# Editing a minibinder against a PssE/Cps14G family glycosyltransferase

The target is a PssE/Cps14G family polysaccharide biosynthesis glycosyltransferase from Bacteroidota, or possibly one domain of it.

Target sequence: MILVLLGTFPTQFERPLVAIDSLCREGIIREKVIVQNGFTEFPSQYLSYKPFLPVEELDQLYKEARIIISHAGSGSLLKGLKMGKKIIAIPRMPKYGEVVDEHQMEILSEFEKENYLLGWRESDDLKELLLRINKFEPQPFVSKKQNIIDFLDSYINAL

Starting binder sequence: SRRRRARRAKRAAARRFLDFLRENAVRPDADSPDPEVRAEGYRYEREFRRLYYELRRAAEAYEAAARTGRERRESRRSVRNVDKVYRESLLL

All structures and outcomes here come from comparing computer predictions, and none has been measured.

## R22F/D31S

In the starting binder, the first template, R22 lies against target I149 and forms a salt bridge with target D153, while loop residue D31 hydrogen-bonds to target H71 and S76. Predicted binding is much weaker with R22F/D31S. The mutant cannot be placed reliably on the target. Losing a charged partner at either site could be responsible, and the template stays.

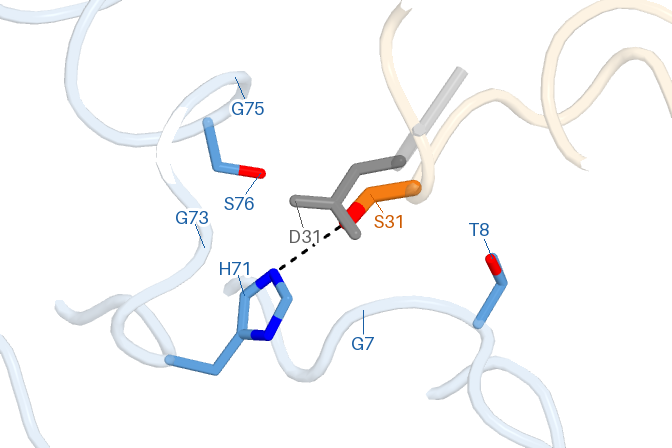
Binder edit D31S near target H71 and S76, with the old side chain gray, the new one orange and target residues blue. The close-ups each come from a single predicted structure, whose polar contacts are dashed; the text goes by what most predictions agree on, which may be fewer bonds.

## L55K/L92G

Binder L55, in helix 2, only grazes target Y155, and the terminal L92 rests on target K145 and I148. Replacing them with lysine and glycine leaves predicted binding essentially unchanged, and neither edit is kept. K55 brushes target L152, and G92 makes only faint contact with target S143 and K145. Neither leucine appears essential.

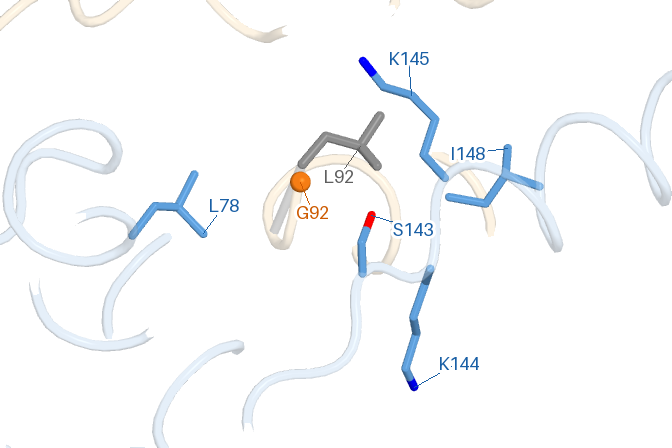
Binder edit L92G beside target S143, K145 and I148.

## L18F/L21S

Both edits fall in binder helix 1, where L18 sits against target I149, L152 and D153 and the backbone of L21 hydrogen-bonds to target K145. The mutant is expected to be a far weaker binder and is discarded. No dependable bound arrangement emerges. Phenylalanine may crowd the space at 18, or serine may leave too little nonpolar surface at 21.

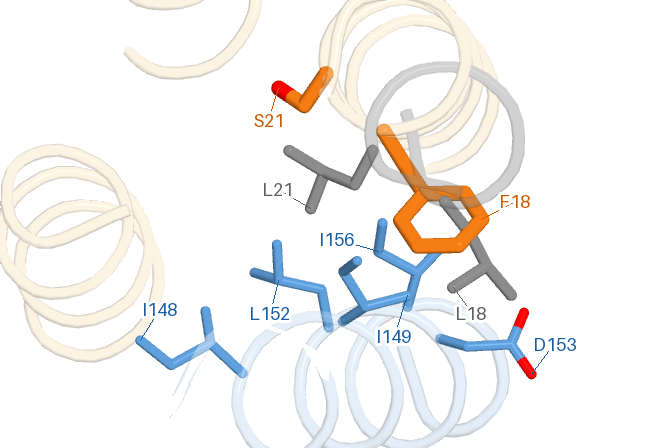
Binder edits L18F/L21S facing target I149, L152 and D153.

## R7Y/L21D

Binder R7, early in helix 1, touches the target's last residue, L159, and L21 offers its backbone to target K145. R7Y/L21D is predicted to diminish binding, so the template is retained. Y7 keeps the L159 contact and hydrogen-bonds to its backbone, and D21 forms a salt bridge with K145, but binder N24 loses its own bond to that lysine. A carboxylate beside the target's nonpolar I149 and L152 may cost more than the salt bridge repays.

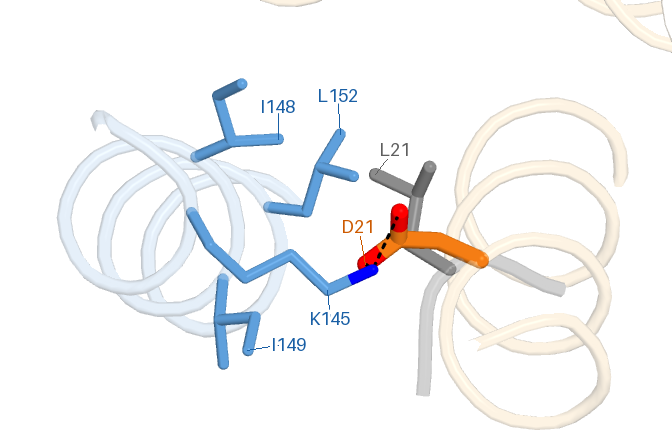
Binder edit L21D among target K145, I148, I149 and L152.

## R7A

R7A alone shortens the binder arginine that leans on target L159. Predicted binding holds steady, and the edit is not adopted. Alanine scarcely reaches L159, which suggests that this peripheral contact contributes little.

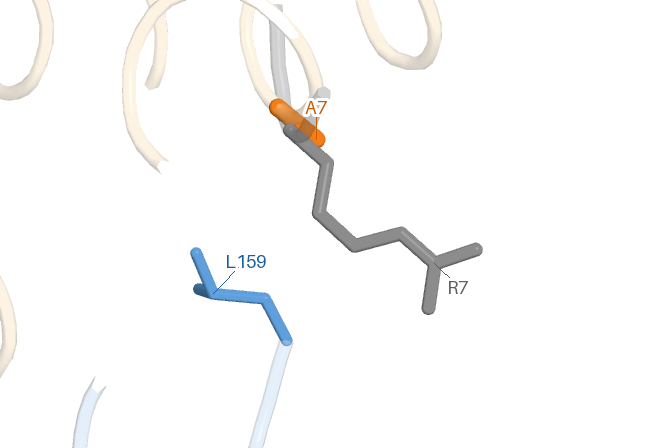
Binder edit R7A next to target L159.

## P33S/E40A

Binder loop residue P33 lies against target L53 and V55, whereas E40, in helix 2, has no lasting target contact. With P33S/E40A, the design is expected to bind about as well as the template, which stays. S33 meets target F52 and hydrogen-bonds to the L53 backbone, and A40 remains out of contact. The new bond may simply offset the lost proline packing.

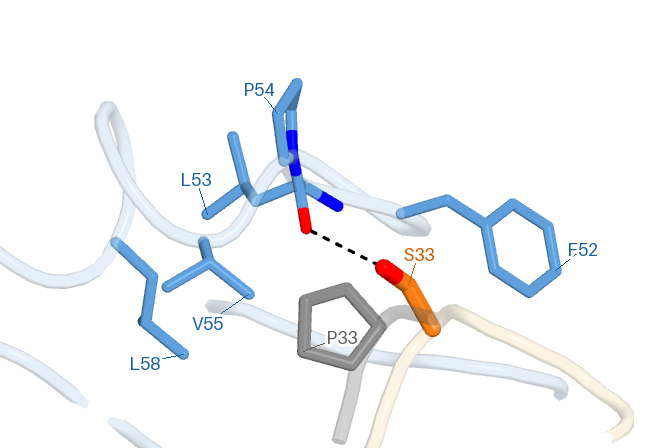
Binder edit P33S alongside target F52, L53 and V55.

## P33S/N81Q

Here the same proline, against target L53 and V55, is replaced along with binder N81, which touches target F151 from helix 3. Predicted binding is stronger, and P33S/N81Q becomes the template. S33 repeats its contacts with F52 and the L53 backbone, and Q81 stays on F151. The previous mutant hints that the longer glutamine matters, perhaps by covering the ring better, but N81Q is never tested alone.

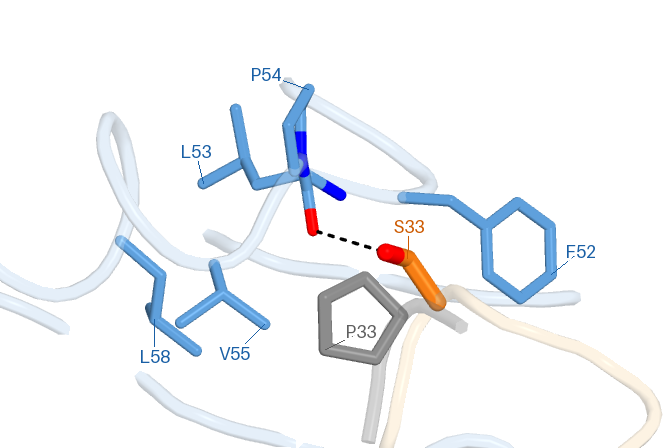
Binder edit P33S with target F52, L53, P54 and V55.

## F17Y/L92Q

Binder F17 contacts target L152 from helix 1, and L92 ends the chain against target K145 and I148. F17Y/L92Q is predicted to boost binding, and both edits are carried forward. Y17 preserves the L152 contact. Q92 still reaches I148 and adds hydrogen bonds to target S143 and the backbone of K144 and K145. Elsewhere, binder Y42 gains hydrogen bonds to target T8 and F9. An amide, able to donate and accept hydrogen bonds, plausibly suits the polar groups around position 92, though the credit cannot be divided.

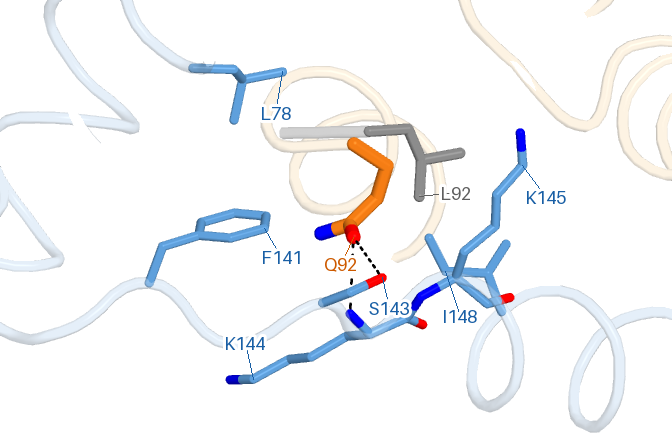
Binder edit L92Q beside target S143, K144, K145 and I148.

## R15A/A25Q

In binder helix 1, R15 lies along target I156, and in the following loop the backbone of A25 bonds to target K145. The pair makes no appreciable difference to predicted binding and is set aside. A15 nearly loses touch with I156, while Q25 keeps the bond, presumably because a backbone interaction asks little of the side chain.

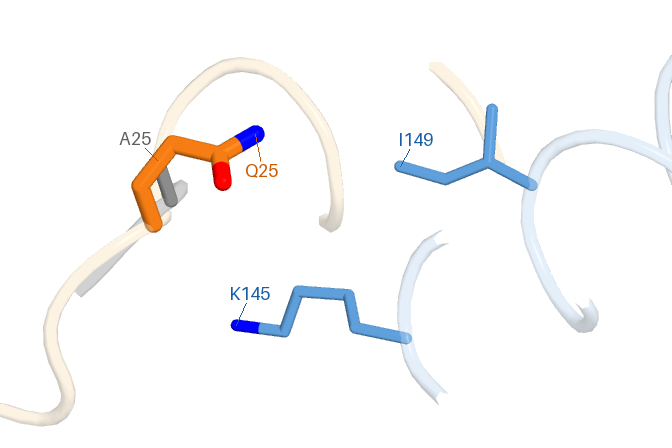
Binder edit A25Q near target K145 and I149.

## R15K/Y86F

This mutant changes binder R15, on target I156, and Y86, which hydrogen-bonds from helix 3 to target E106. It is expected to be a weaker binder, leaving the template in place. K15 still covers I156, but F86 hardly contacts E106, and binder R49 loses its salt bridge with target D101. Since position 15 tolerated alanine, the missing tyrosine hydroxyl is the likelier cause.

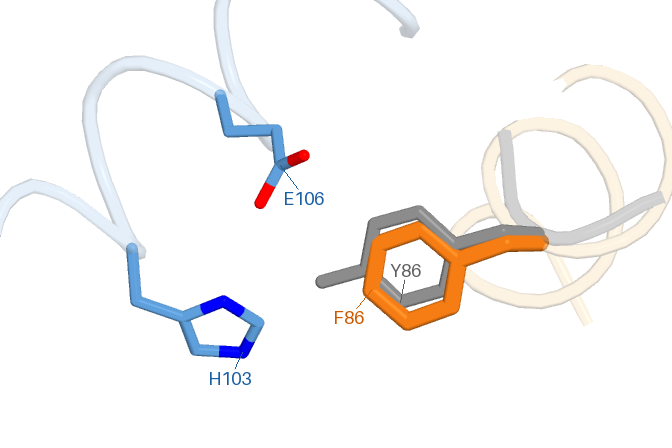
Binder edit Y86F opposite target H103 and E106.

## R7K/Y86F

Binder Y86, the partner of target E106, is now replaced together with R7, which touches target L159. Predicted binding is weaker, and the mutant is dropped. K7 retains the L159 contact, whereas F86 again cannot hydrogen-bond to the glutamate. The same loss beside different conservative edits strengthens the inference that the hydroxyl matters.

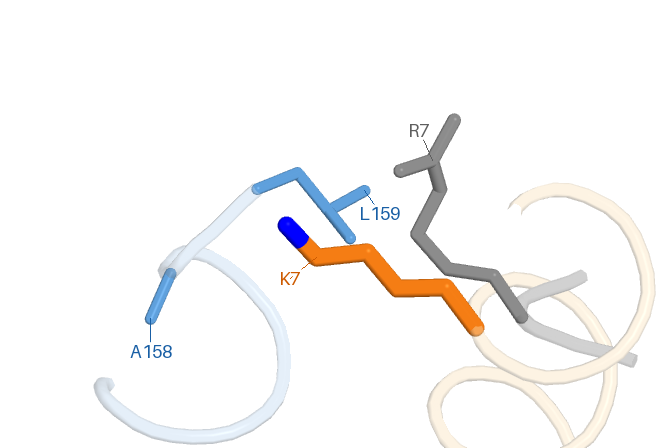
Binder edit R7K by target A158 and L159.

## Y42R

From binder helix 2, Y42 hydrogen-bonds to target T8 and the backbone of T8 and F9, and also rests against F9. Arginine here leaves predicted binding much as it was and is not taken up. R42 keeps the bonds to T8 but gives up F9, suggesting that a long hydrogen-bond donor can stand in for the ring.

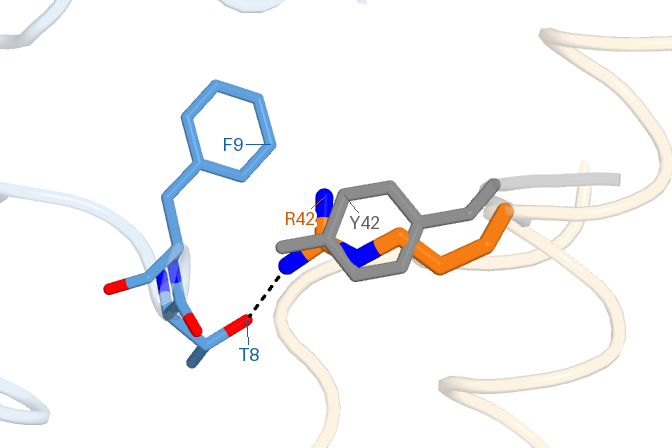
Binder edit Y42R at target T8 and F9.

## R27K

Binder loop residue R27 lies against target S74. The lysine mutant is expected to be neither a stronger nor a weaker binder, so arginine stays. K27 hydrogen-bonds to S74, while binder L90 loses a backbone bond to the same serine. Either long, basic side chain seems acceptable.

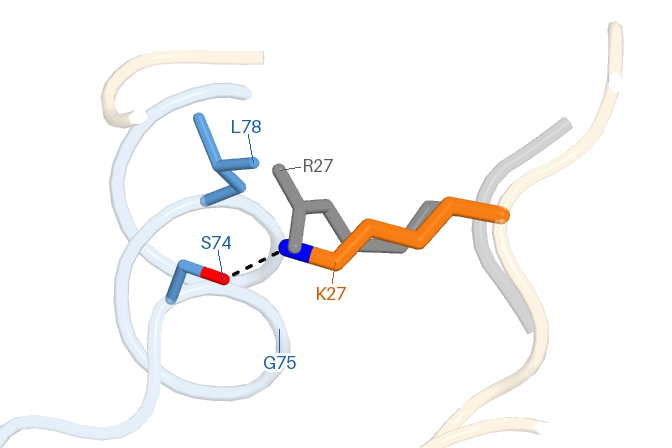
Binder edit R27K near target S74, G75 and L78.

## K10L

Binder K10, in helix 1, lies against target Y155 and L159. K10L is predicted to boost binding greatly and gives the new template. L10 contacts only L159, and nothing is gained elsewhere, so the contacts do not explain the size of the effect. Leucine may suit these nonpolar neighbours better than a charged lysine does, or it may steady an arginine-rich helix by easing charge repulsion.

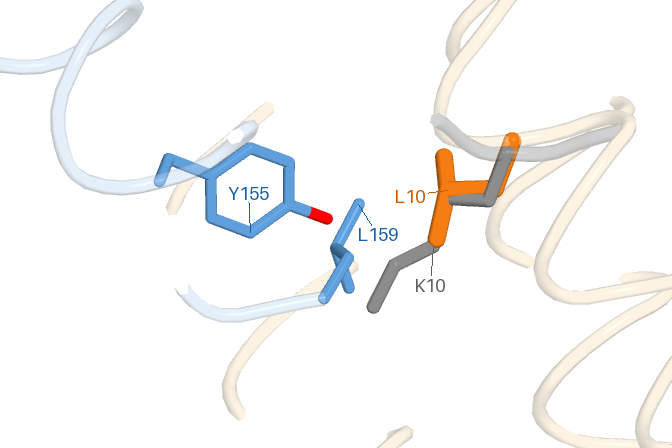
Binder edit K10L beside target Y155 and L159.

## Y17F/V85G

Binder Y17 touches target L152, and V85, in helix 3, sits against target F151 and L152. Predicted binding is far weaker after Y17F/V85G, and the template is kept. F17 still meets L152, but G85 merely skims target I148, and binder S78 loses its hydrogen bond to target Y155. Earlier templates carried F17, so suspicion falls mainly on glycine, which removes nonpolar packing and tends to loosen helices.

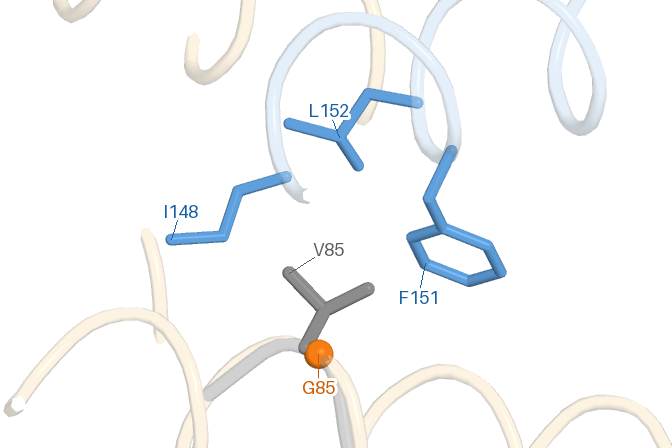
Binder edit V85G facing target I148, F151 and L152.

## R11I/Q92W

Binder R11 spans target I156 and L159 and hydrogen-bonds to the L159 backbone, while Q92 bonds to target S143, K144 and K145. These hydrophobic replacements are predicted to diminish binding and are not retained. I11 touches only L159, and W92 lies on target K145, I148 and I149. Both positions lose their hydrogen bonds, for which the tryptophan's larger surface apparently cannot compensate.

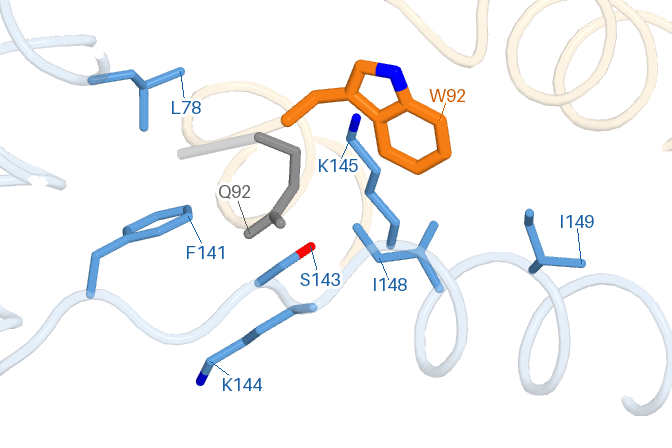
Binder edit Q92W among target S143, K145, I148 and I149.

## D29N/R38Q

Binder loop residue D29 has no persistent target contact, and R38 touches target T8 from helix 2. The mutant is expected to be a stronger binder and takes over as the template. N29 settles against target G75, and Q38 remains on T8. Nearby, binder D31 and S33 gain hydrogen bonds to the backbone of target S76 and V55, respectively. Neutral amides may let the loop seat more closely, although neither edit is isolated.

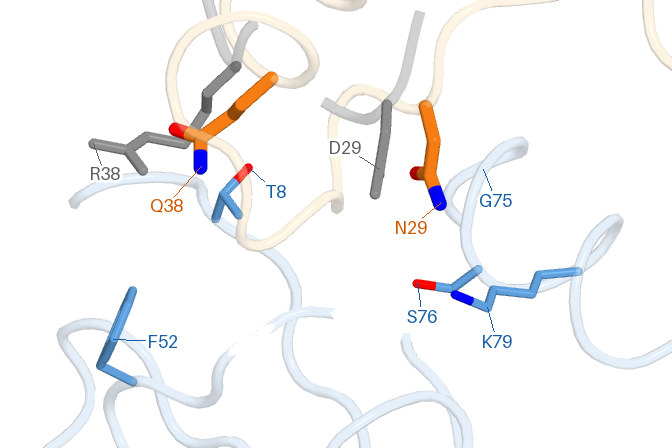
Binder edits D29N/R38Q near target T8, G75 and S76.

## Q81V/E88L

In binder helix 3, Q81 contacts target F151 and Y155, and E88 contacts target I148. Predicted binding is about the same with Q81V/E88L, so the template stands. Both new side chains keep those partners, but the binder loses the R22 salt bridge to target D153 and the S78 bond to Y155. These losses may cancel any benefit of greater hydrophobicity.

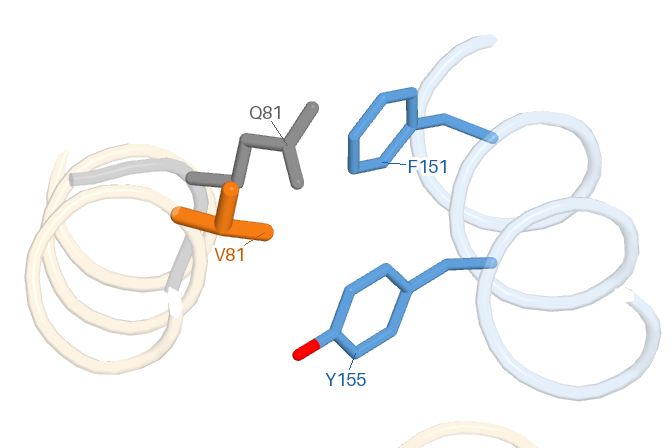
Binder edit Q81V against target F151 and Y155.

## The final design

The best design overall carries K10L/F17Y/D29N/P33S/R38Q/N81Q/L92Q. Its predicted binding is much stronger than that of the starting binder, and its interface is modelled with confidence.

Final binder sequence: SRRRRARRALRAAARRYLDFLRENAVRPNADSSDPEVQAEGYRYEREFRRLYYELRRAAEAYEAAARTGRERRESRRSVRQVDKVYRESLLQ

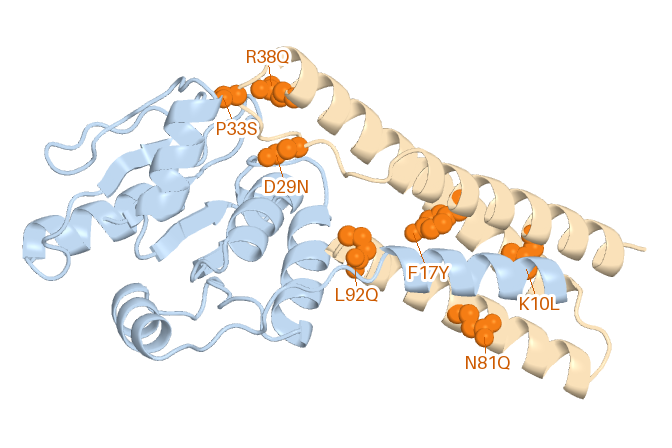
The final complex, with the target pale blue, the binder pale orange and side chains that differ from the start as orange spheres.

## What the predictions favor

The predictions favor nonpolar cover for the target's C-terminal stretch of I148, I149, F151, L152, Y155, I156 and L159. Binder L10, Y17, L18, L21 and V85 supply it, and leucine at 10 is the only gain traced to a single edit. Binder L90 and L91 cover a further patch around target I107 and F111.

Around these surfaces, the favored designs match polar groups. Binder Y86 offers a hydroxyl to target E106, R22 pairs with target D153, and D31 bonds to target H71 and S76. R11 and Q92 reach exposed target backbone, and position 42 bonds to target T8 as either tyrosine or arginine. Neutral polar residues at binder positions 29, 33, 38 and 81 accompany predicted gains, while positions 7, 15, 25 and 27 appear tolerant.

The predictions argue against removing the hydroxyl at binder position 86, placing glycine at 85, putting serine or aspartate at 21, or enlarging L18. They also disfavor replacing R22 and D31, or making 11 and 92 hydrophobic. Each warning rests on paired edits, so the blame on any one residue remains an inference.